The target was the T9SS type A sorting domain-containing protein from an unclassified Flavobacterium.

Target sequence: KVCSLTVPGLAKEQTITKNIVDFKAVAYPNPFAENFKLDVNTSSEEVIKVSVYDMIGKQVEQRQINVSDVASFEVGSGYPSGVYNVIVTQGENTQTLRVIKR

Starting minibinder sequence: SPEARERENARGWLEMGLEAIPDPSPDIRRRVERALRDPTARSAARLLREIRGELSDPRARREFSELIEALASQYGVPPQ

Predicted complex (target, then binder):
Amino acid sequence: KVCSLTVPGLAKEQTITKNIVDFKAVAYPNPFAENFKLDVNTSSEEVIKVSVYDMIGKQVEQRQINVSDVASFEVGSGYPSGVYNVIVTQGENTQTLRVIKR
Amino acid sequence: SPEARERENARGWLEMGLEAIPDPSPDIRRRVERALRDPTARSAARLLREIRGELSDPRARREFSELIEALASQYGVPPQ
Repeated sequence: KVCSLTVPGLAKEQTITKNIVDFKAVAYPNPFAENFKLDVNTSSEEVIKVSVYDMIGKQVEQRQINVSDVASFEVGSGYPSGVYNVIVTQGENTQTLRVIKR
Repeated sequence: SPEARERENARGWLEMGLEAIPDPSPDIRRRVERALRDPTARSAARLLREIRGELSDPRARREFSELIEALASQYGVPPQ
């Protein structure tokens, strides 16, 4: 019988569990009264795209920012009170945050 | 720090939850005040879910669900 069933090289693409850099974004304050900022933990230097949608799917704003400029980034001023989906993308990494404007 | 931001967000979620309840009971106020002493995403989520289950007003329940969903989107805490 074939022993090839037992493949020691059953190495799944380890890139998914190990080489995928944690890309994590947190909006704060959330909820926010005036505007919110982002805290983005990433090892990539690619540009960060921030897209904001209201609850019916209308894009309210889109920004592209360099990693070095994240600390000064603010958004949300003038938005009506409500719930928004914020999509933060860097390269192939994406994260969706739900933020609440008071 | 990430921990300070988490506390700030958790505090805001709990405060907004309490504000969403017209005339909250003393028990609910006390539970929220206790959680506000040192909130985490996990403790805020747990309390918001508990209180939501005690509310009869559909609008208040919906607002609690929105708070829980916002919390889950950022911190990955388990859904109900």

All structures here were modeled, and every binding outcome was predicted from those complexes rather than measured.

## Mutant 1: N9->Q

N9->Q ranked far lower than the starting design, the first incumbent. On binder helix 1, N9 had hydrogen-bonded to the backbone of target A27 and N30 and rested against Y28 and N30. With glutamine, the model found no reliable placement for the binder. The amide was retained, so its extra reach probably spoiled the bonding geometry.

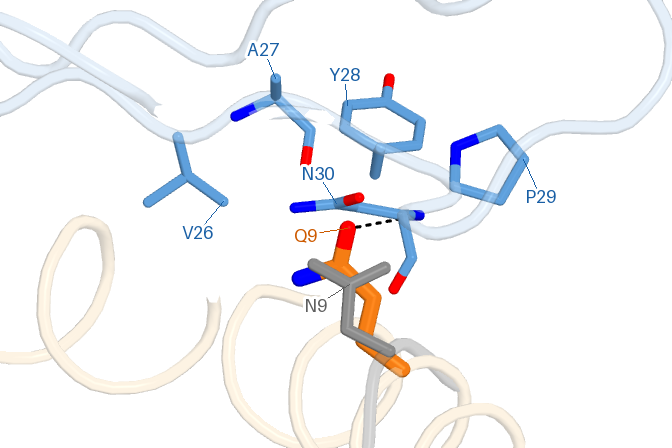
N9->Q beside target V26 through N30, with the old side chain gray, the new one orange and target residues blue. Each close-up shows one of several predicted models, with close polar atoms joined by dashes; the discussion ignores those that don't recur across predictions.

## Mutant 2: N9->G

N9->G was computed to be strongly unfavorable. Glycine removed the side chain that had bonded to the target backbone at A27 and N30, and the docking again became uncertain. Glycine also tends to loosen helices, which may have added to the cost.

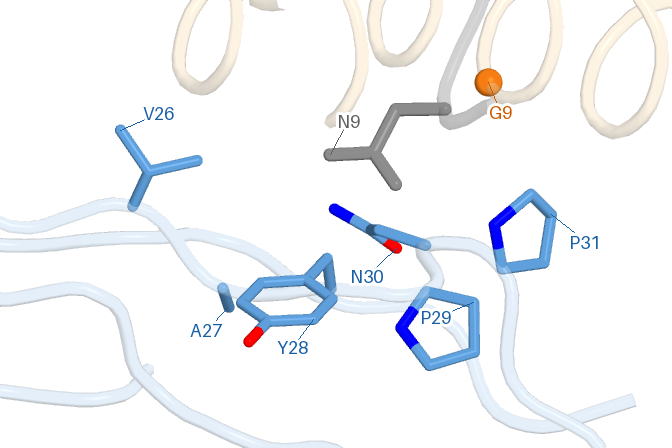
N9->G beside target V26 through P31.

## Mutant 3: L67->I

L67->I gave a better predicted binder and became the incumbent. This position on binder helix 4 only grazed target I100, with either side chain, while binder Q74 lost its packing against target V26. The contacts did not explain the gain.

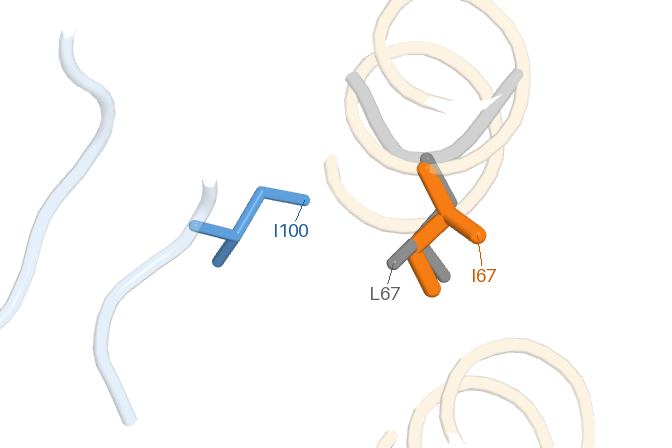
L67->I near target I100.

## Mutant 4: W13->Y, M16->F, I67->T

Together, W13->Y, M16->F and I67->T ranked far below the incumbent. Binder Y13 still lay against target N30 and P31, but hydrogen-bonded to N30 without the backbone bond that tryptophan had made. F16 kept methionine's contacts with target P31 and I100 and added R102, and T67 remained at the edge of I100. Binder Q74 lost its hydrogen bond to N30. No single mutation could be blamed.

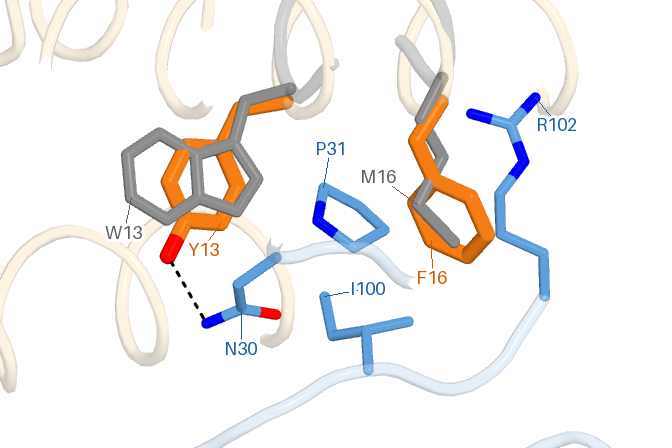
W13->Y and M16->F with target N30, P31, I100 and R102.

## Mutant 5: Q74->N

By the model, Q74->N was more likely to bind, and it was carried forward. On helix 4, Q74 had hydrogen-bonded to target K24, A27 and N30. The shorter asparagine instead packed against target R98 and bonded to its backbone, as binder S73 gave up that bond and its contact with L97. Binder S1 and P2 also reached target D39, and P2 met K24. The gain may have reflected this wider reseating of the binder.

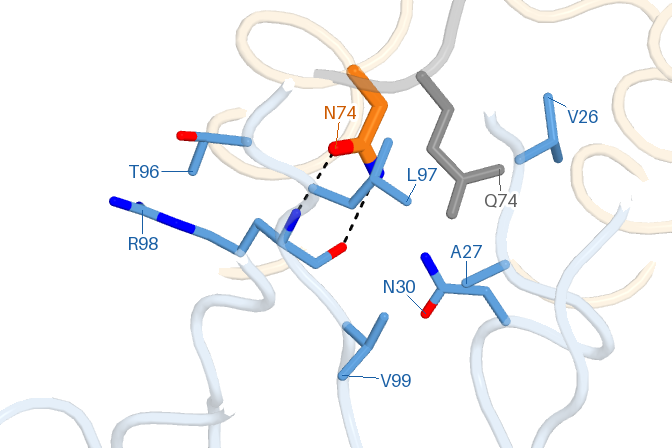
Q74->N among target V26, A27, N30 and T96 through V99.

## Mutant 6: P2->H, E19->N, E69->A

P2->H, E19->N and E69->A left the ranking essentially unchanged, and the incumbent stayed. Binder H2 spread over target K24 through V26, D39 and N41, bonding to the D39 backbone. The other mutations removed salt bridges to target R102 and R98, and binder S1, R5 and N9 each lost some contact. Either gains offset losses or those bridges mattered little.

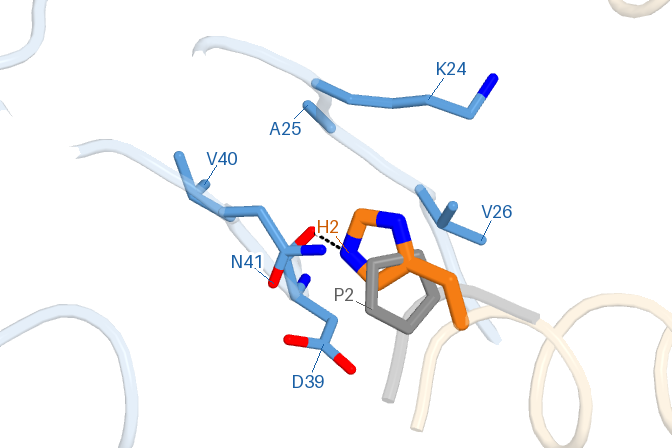
P2->H with target K24 through V26 and D39 through N41.

## Mutant 7: R37->A

R37->A made no appreciable difference to predicted binding and was not kept. Neither side chain at this position on binder helix 2 made lasting contact with the target, consistent with the neutral result.

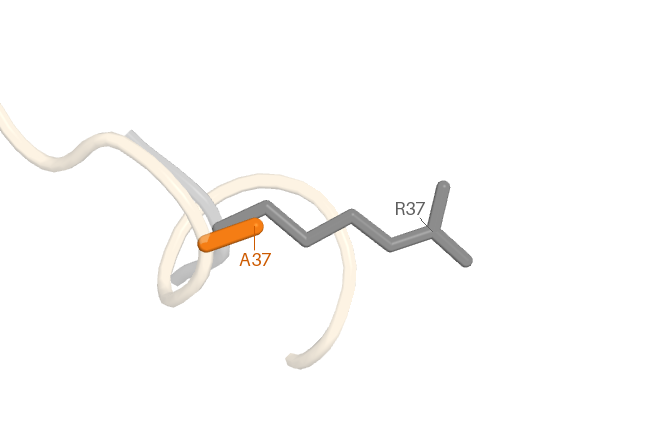
R37->A, with no target residue near enough to draw.

## Mutant 8: E63->L

E63->L produced a poorer predicted binder. Position 63 on helix 4 stayed clear of the target before and after, and the only new contact was between binder N74 and target L97. Replacing a charge with a hydrophobic side chain may have affected the binder itself, but the contacts offered no explanation.

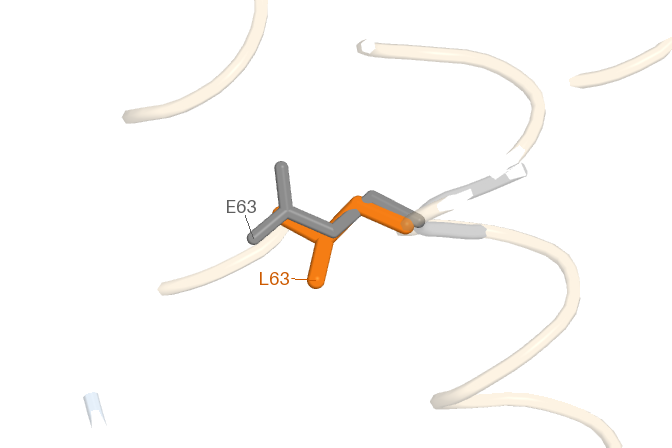
E63->L, with no target residue within drawing range.

## Mutant 9: G12->N, M16->Q, E69->K

The combination of G12->N, M16->Q and E69->K was computed to be highly unfavorable. No dependable complex emerged. Binder G12 had just brushed target P31, M16 had packed against P31, I100 and R102, and E69 had paired with R98. Added bulk, a polar group on a largely hydrophobic patch and lysine facing arginine were all plausible, inseparable causes.

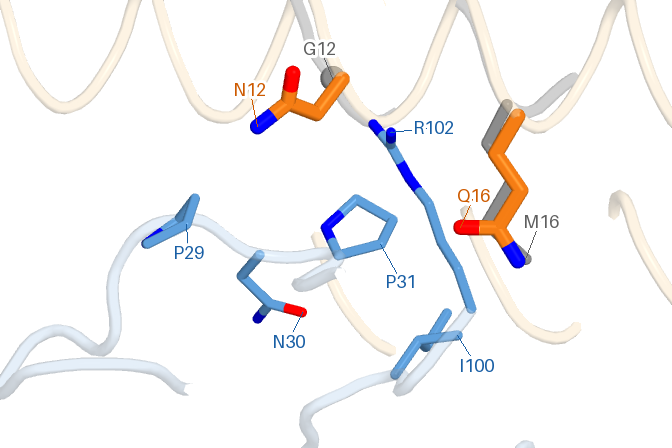
G12->N and M16->Q near target P29 through P31, I100 and R102.

## Mutant 10: N74->F

N74->F ranked much lower than the incumbent. The ring lay across target T96, L97 and R98 but could not replace asparagine's hydrogen bond to the R98 backbone. Binder N9 also lost its packing against target Y28. With glutamine tolerated and asparagine preferred, the site appeared to favor a compact polar group over hydrophobic bulk.

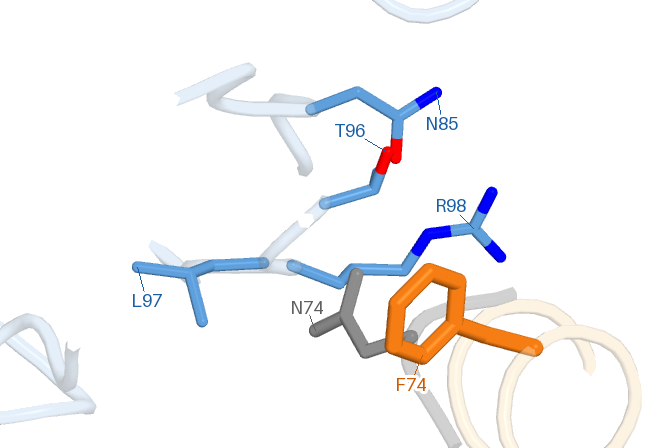
N74->F near target N85 and T96 through R98, with the old binder superimposed on the new pose.

## Mutant 11: M16->F

On its own, M16->F was less likely to bind, by the model. Phenylalanine touched the same target residues as methionine: P31, I100 and R102. A flexible chain may simply have fitted that surface better than a rigid ring. This mutation could have contributed to the drop in mutant 4.

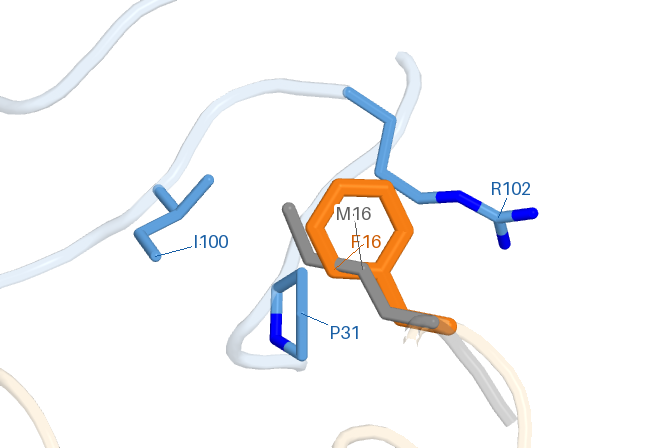
M16->F against target P31, I100 and R102.

## Mutant 12: R5->Q, G12->L, E69->Y

R5->Q, G12->L and E69->Y made a far poorer predicted binder. Binder Q5 still touched target Y28 and D39, but lost arginine's salt bridge to D39 and its contact with V26. L12 pressed against target P29 and P31, and Y69 lay along R98 without a charge to pair with it. Lost charge pairing or crowding of the target loop might have been responsible.

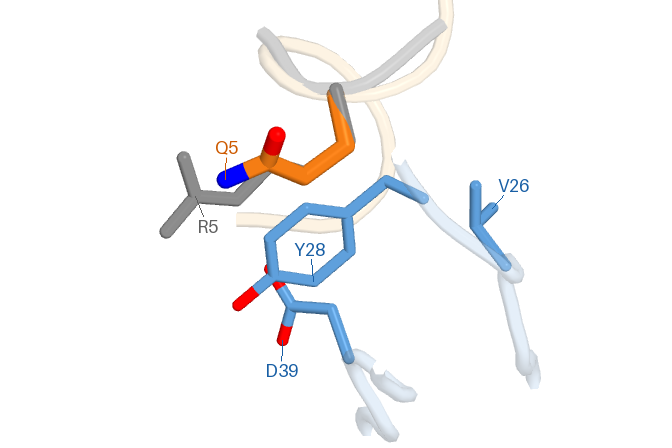
R5->Q with target V26, Y28 and D39.

## Mutant 13: S1->H, P2->Y, W13->Q

With S1->H, P2->Y and W13->Q, the design ranked far lower. Binder H1 hydrogen-bonded to target D39, and Y2 to the backbone of K24, D39 and N41. Q13 stayed against target N30 and P31 but lacked tryptophan's N30 backbone bond and I100 contact. Binder E6 and N9 also came away from target V26 and Y28, respectively. Extra bonds at the N-terminus did not ensure a better prediction.

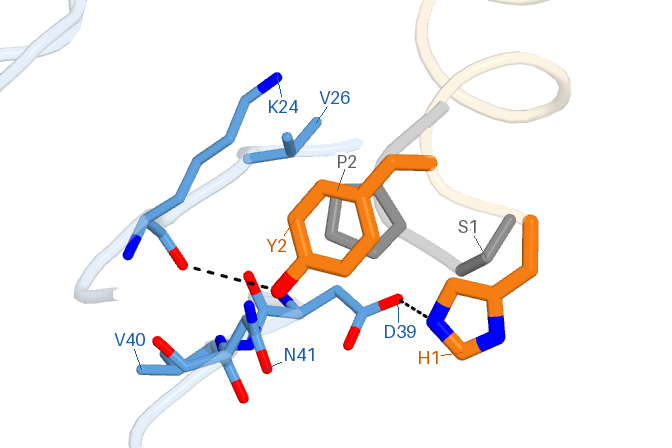
S1->H and P2->Y with target K24, V26 and D39 through N41.

## Mutant 14: N9->S

N9->S sharply lowered the predicted likelihood of binding. The model could not settle on a bound arrangement. Serine can hydrogen-bond, but its short hydroxyl side chain probably could not span the target backbone at A27 and N30 as asparagine's amide had.

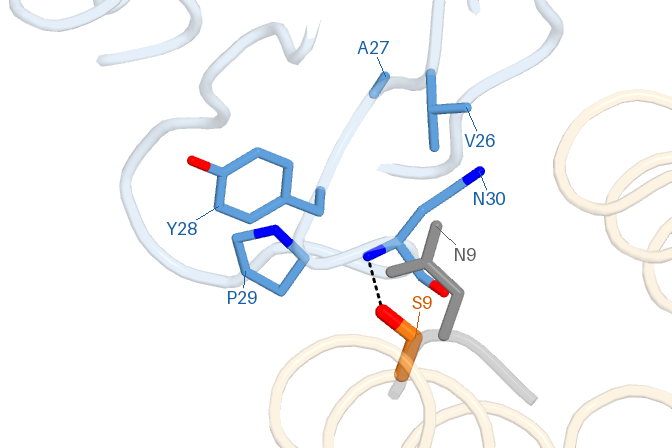
N9->S beside target V26 through N30.

## Mutant 15: W13->V

W13->V was computed to be very unfavorable. Binder W13 had bonded to the backbone of target N30 and covered N30, P31 and I100, whereas valine reached only P31. Those losses may have mattered in this background, as may the poor fit of a beta-branched residue in a helix.

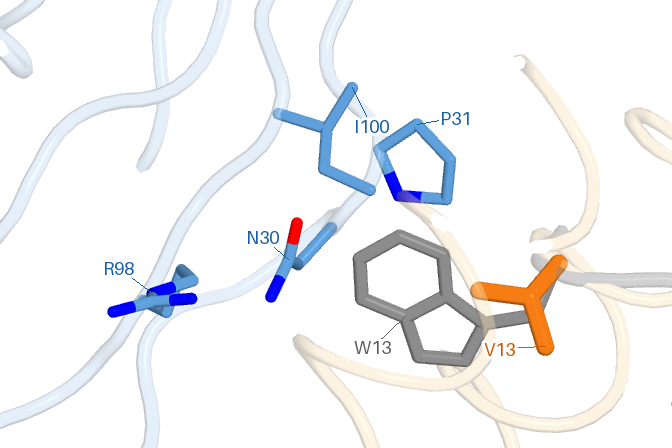
W13->V near target N30, P31, R98 and I100.

## Mutant 16: N9->E

N9->E fell far below the incumbent in the ranking. As with the other replacements here, no trustworthy docking was found. Glutamate is longer than asparagine, and its carboxylate cannot donate a hydrogen bond. The target backbone at A27 and N30 seemed to require both asparagine's length and its amide.

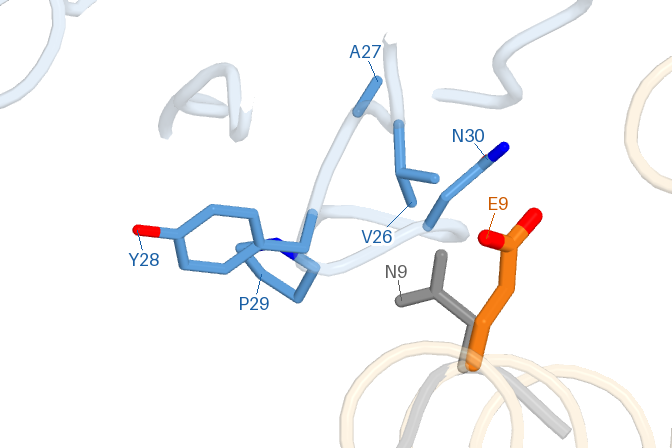
N9->E beside target V26 through N30, with the mutant superimposed on the earlier design's pose.

## Mutant 17: S73->K

The model judged S73->K less likely to bind. On helix 4, serine had only skimmed target R98, while lysine packed against T96 and R98. The added contact put a positive charge near arginine, which probably outweighed any benefit.

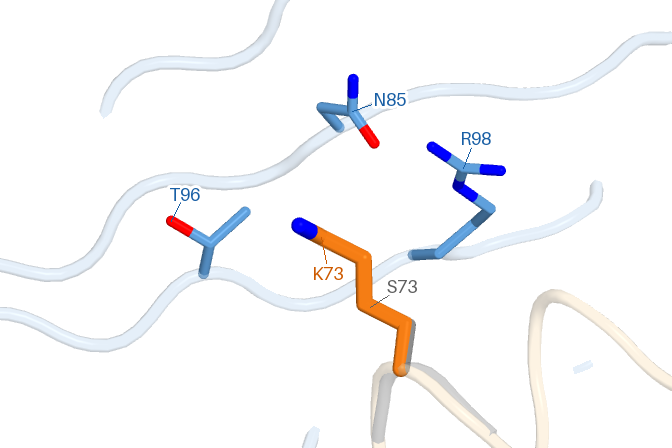
S73->K near target N85, T96 and R98.

## Mutant 18: W13->S, E63->L, I67->L

W13->S, E63->L and I67->L together ranked higher, and all were carried forward. Binder S13 only brushed target N30 and P31, L63 stayed clear of the target, and the restored L67 packed against I100. Binder N9 gained contact with target P29, E66 formed a salt bridge with R98, and E69 packed against R98. Binder S1 and P2 lost their contacts at target D39 and K24.

A small residue at position 13 may have let the helices settle differently, though no mutation could be credited alone. E63->L had been unfavorable by itself and L67->I favorable earlier, so context apparently mattered. Tryptophan's contacts were dispensable in this combination.

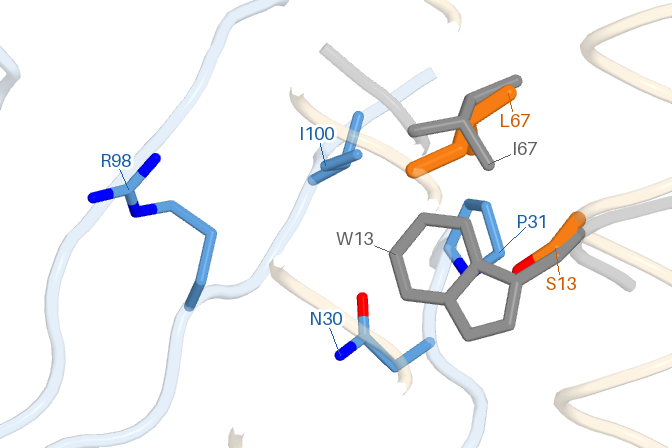
W13->S and I67->L with target N30, P31, R98 and I100.

## Mutant 19: E19->D

E19->D ranked about level with the incumbent and was not adopted. The shorter acid on helix 1 lost glutamate's salt bridge to target R102. In line with mutant 6, that bridge appeared to contribute little.

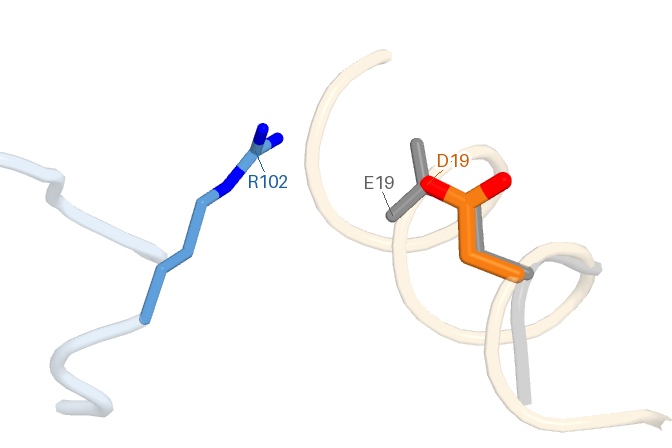
E19->D near target R102.

## The resulting design

Mutant 18 was the best design overall, a far better predicted binder than the start, with a confidently modeled interface. It carried W13->S, E63->L and Q74->N, with position 67 back at leucine.

Final sequence: SPEARERENARGSLEMGLEAIPDPSPDIRRRVERALRDPTARSAARLLREIRGELSDPRARRLFSELIEALASNYGVPPQ

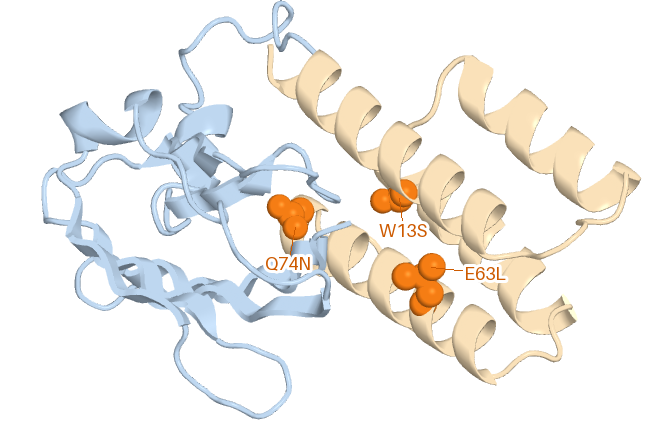
The final complex, with the target pale blue, the binder pale orange and side chains differing from the start as orange spheres.

## What the predictions favored

The clearest preference was for asparagine at binder position 9, bonding to the target backbone at A27 and N30. Longer, shorter and acidic replacements all left the docking uncertain. Further along helix 1, flexible M16 suited target P31, I100 and R102 better than an aromatic ring. R5 paired with target D39 and G12 left room beside P31, although both were changed only in combinations. Position 13 depended on context: serine appeared in the best design, while valine alone was strongly unfavorable.

On helix 4, the predictions favored small polar residues at positions 73 and 74. In the final model, S73 bonded to the backbone of target R98, while N74 had shifted to the strand bearing K24, V26 and A27. Hydrophobic L67 and A70 covered target I100, and acidic E66 and E69 lay by R98, with E66 forming the salt bridge.

The predictions argued against replacing N9, putting phenylalanine at 16 or 74, and placing lysine near target R98. Extra N-terminal contacts and the salt bridge to target R102 brought no clear computed benefit.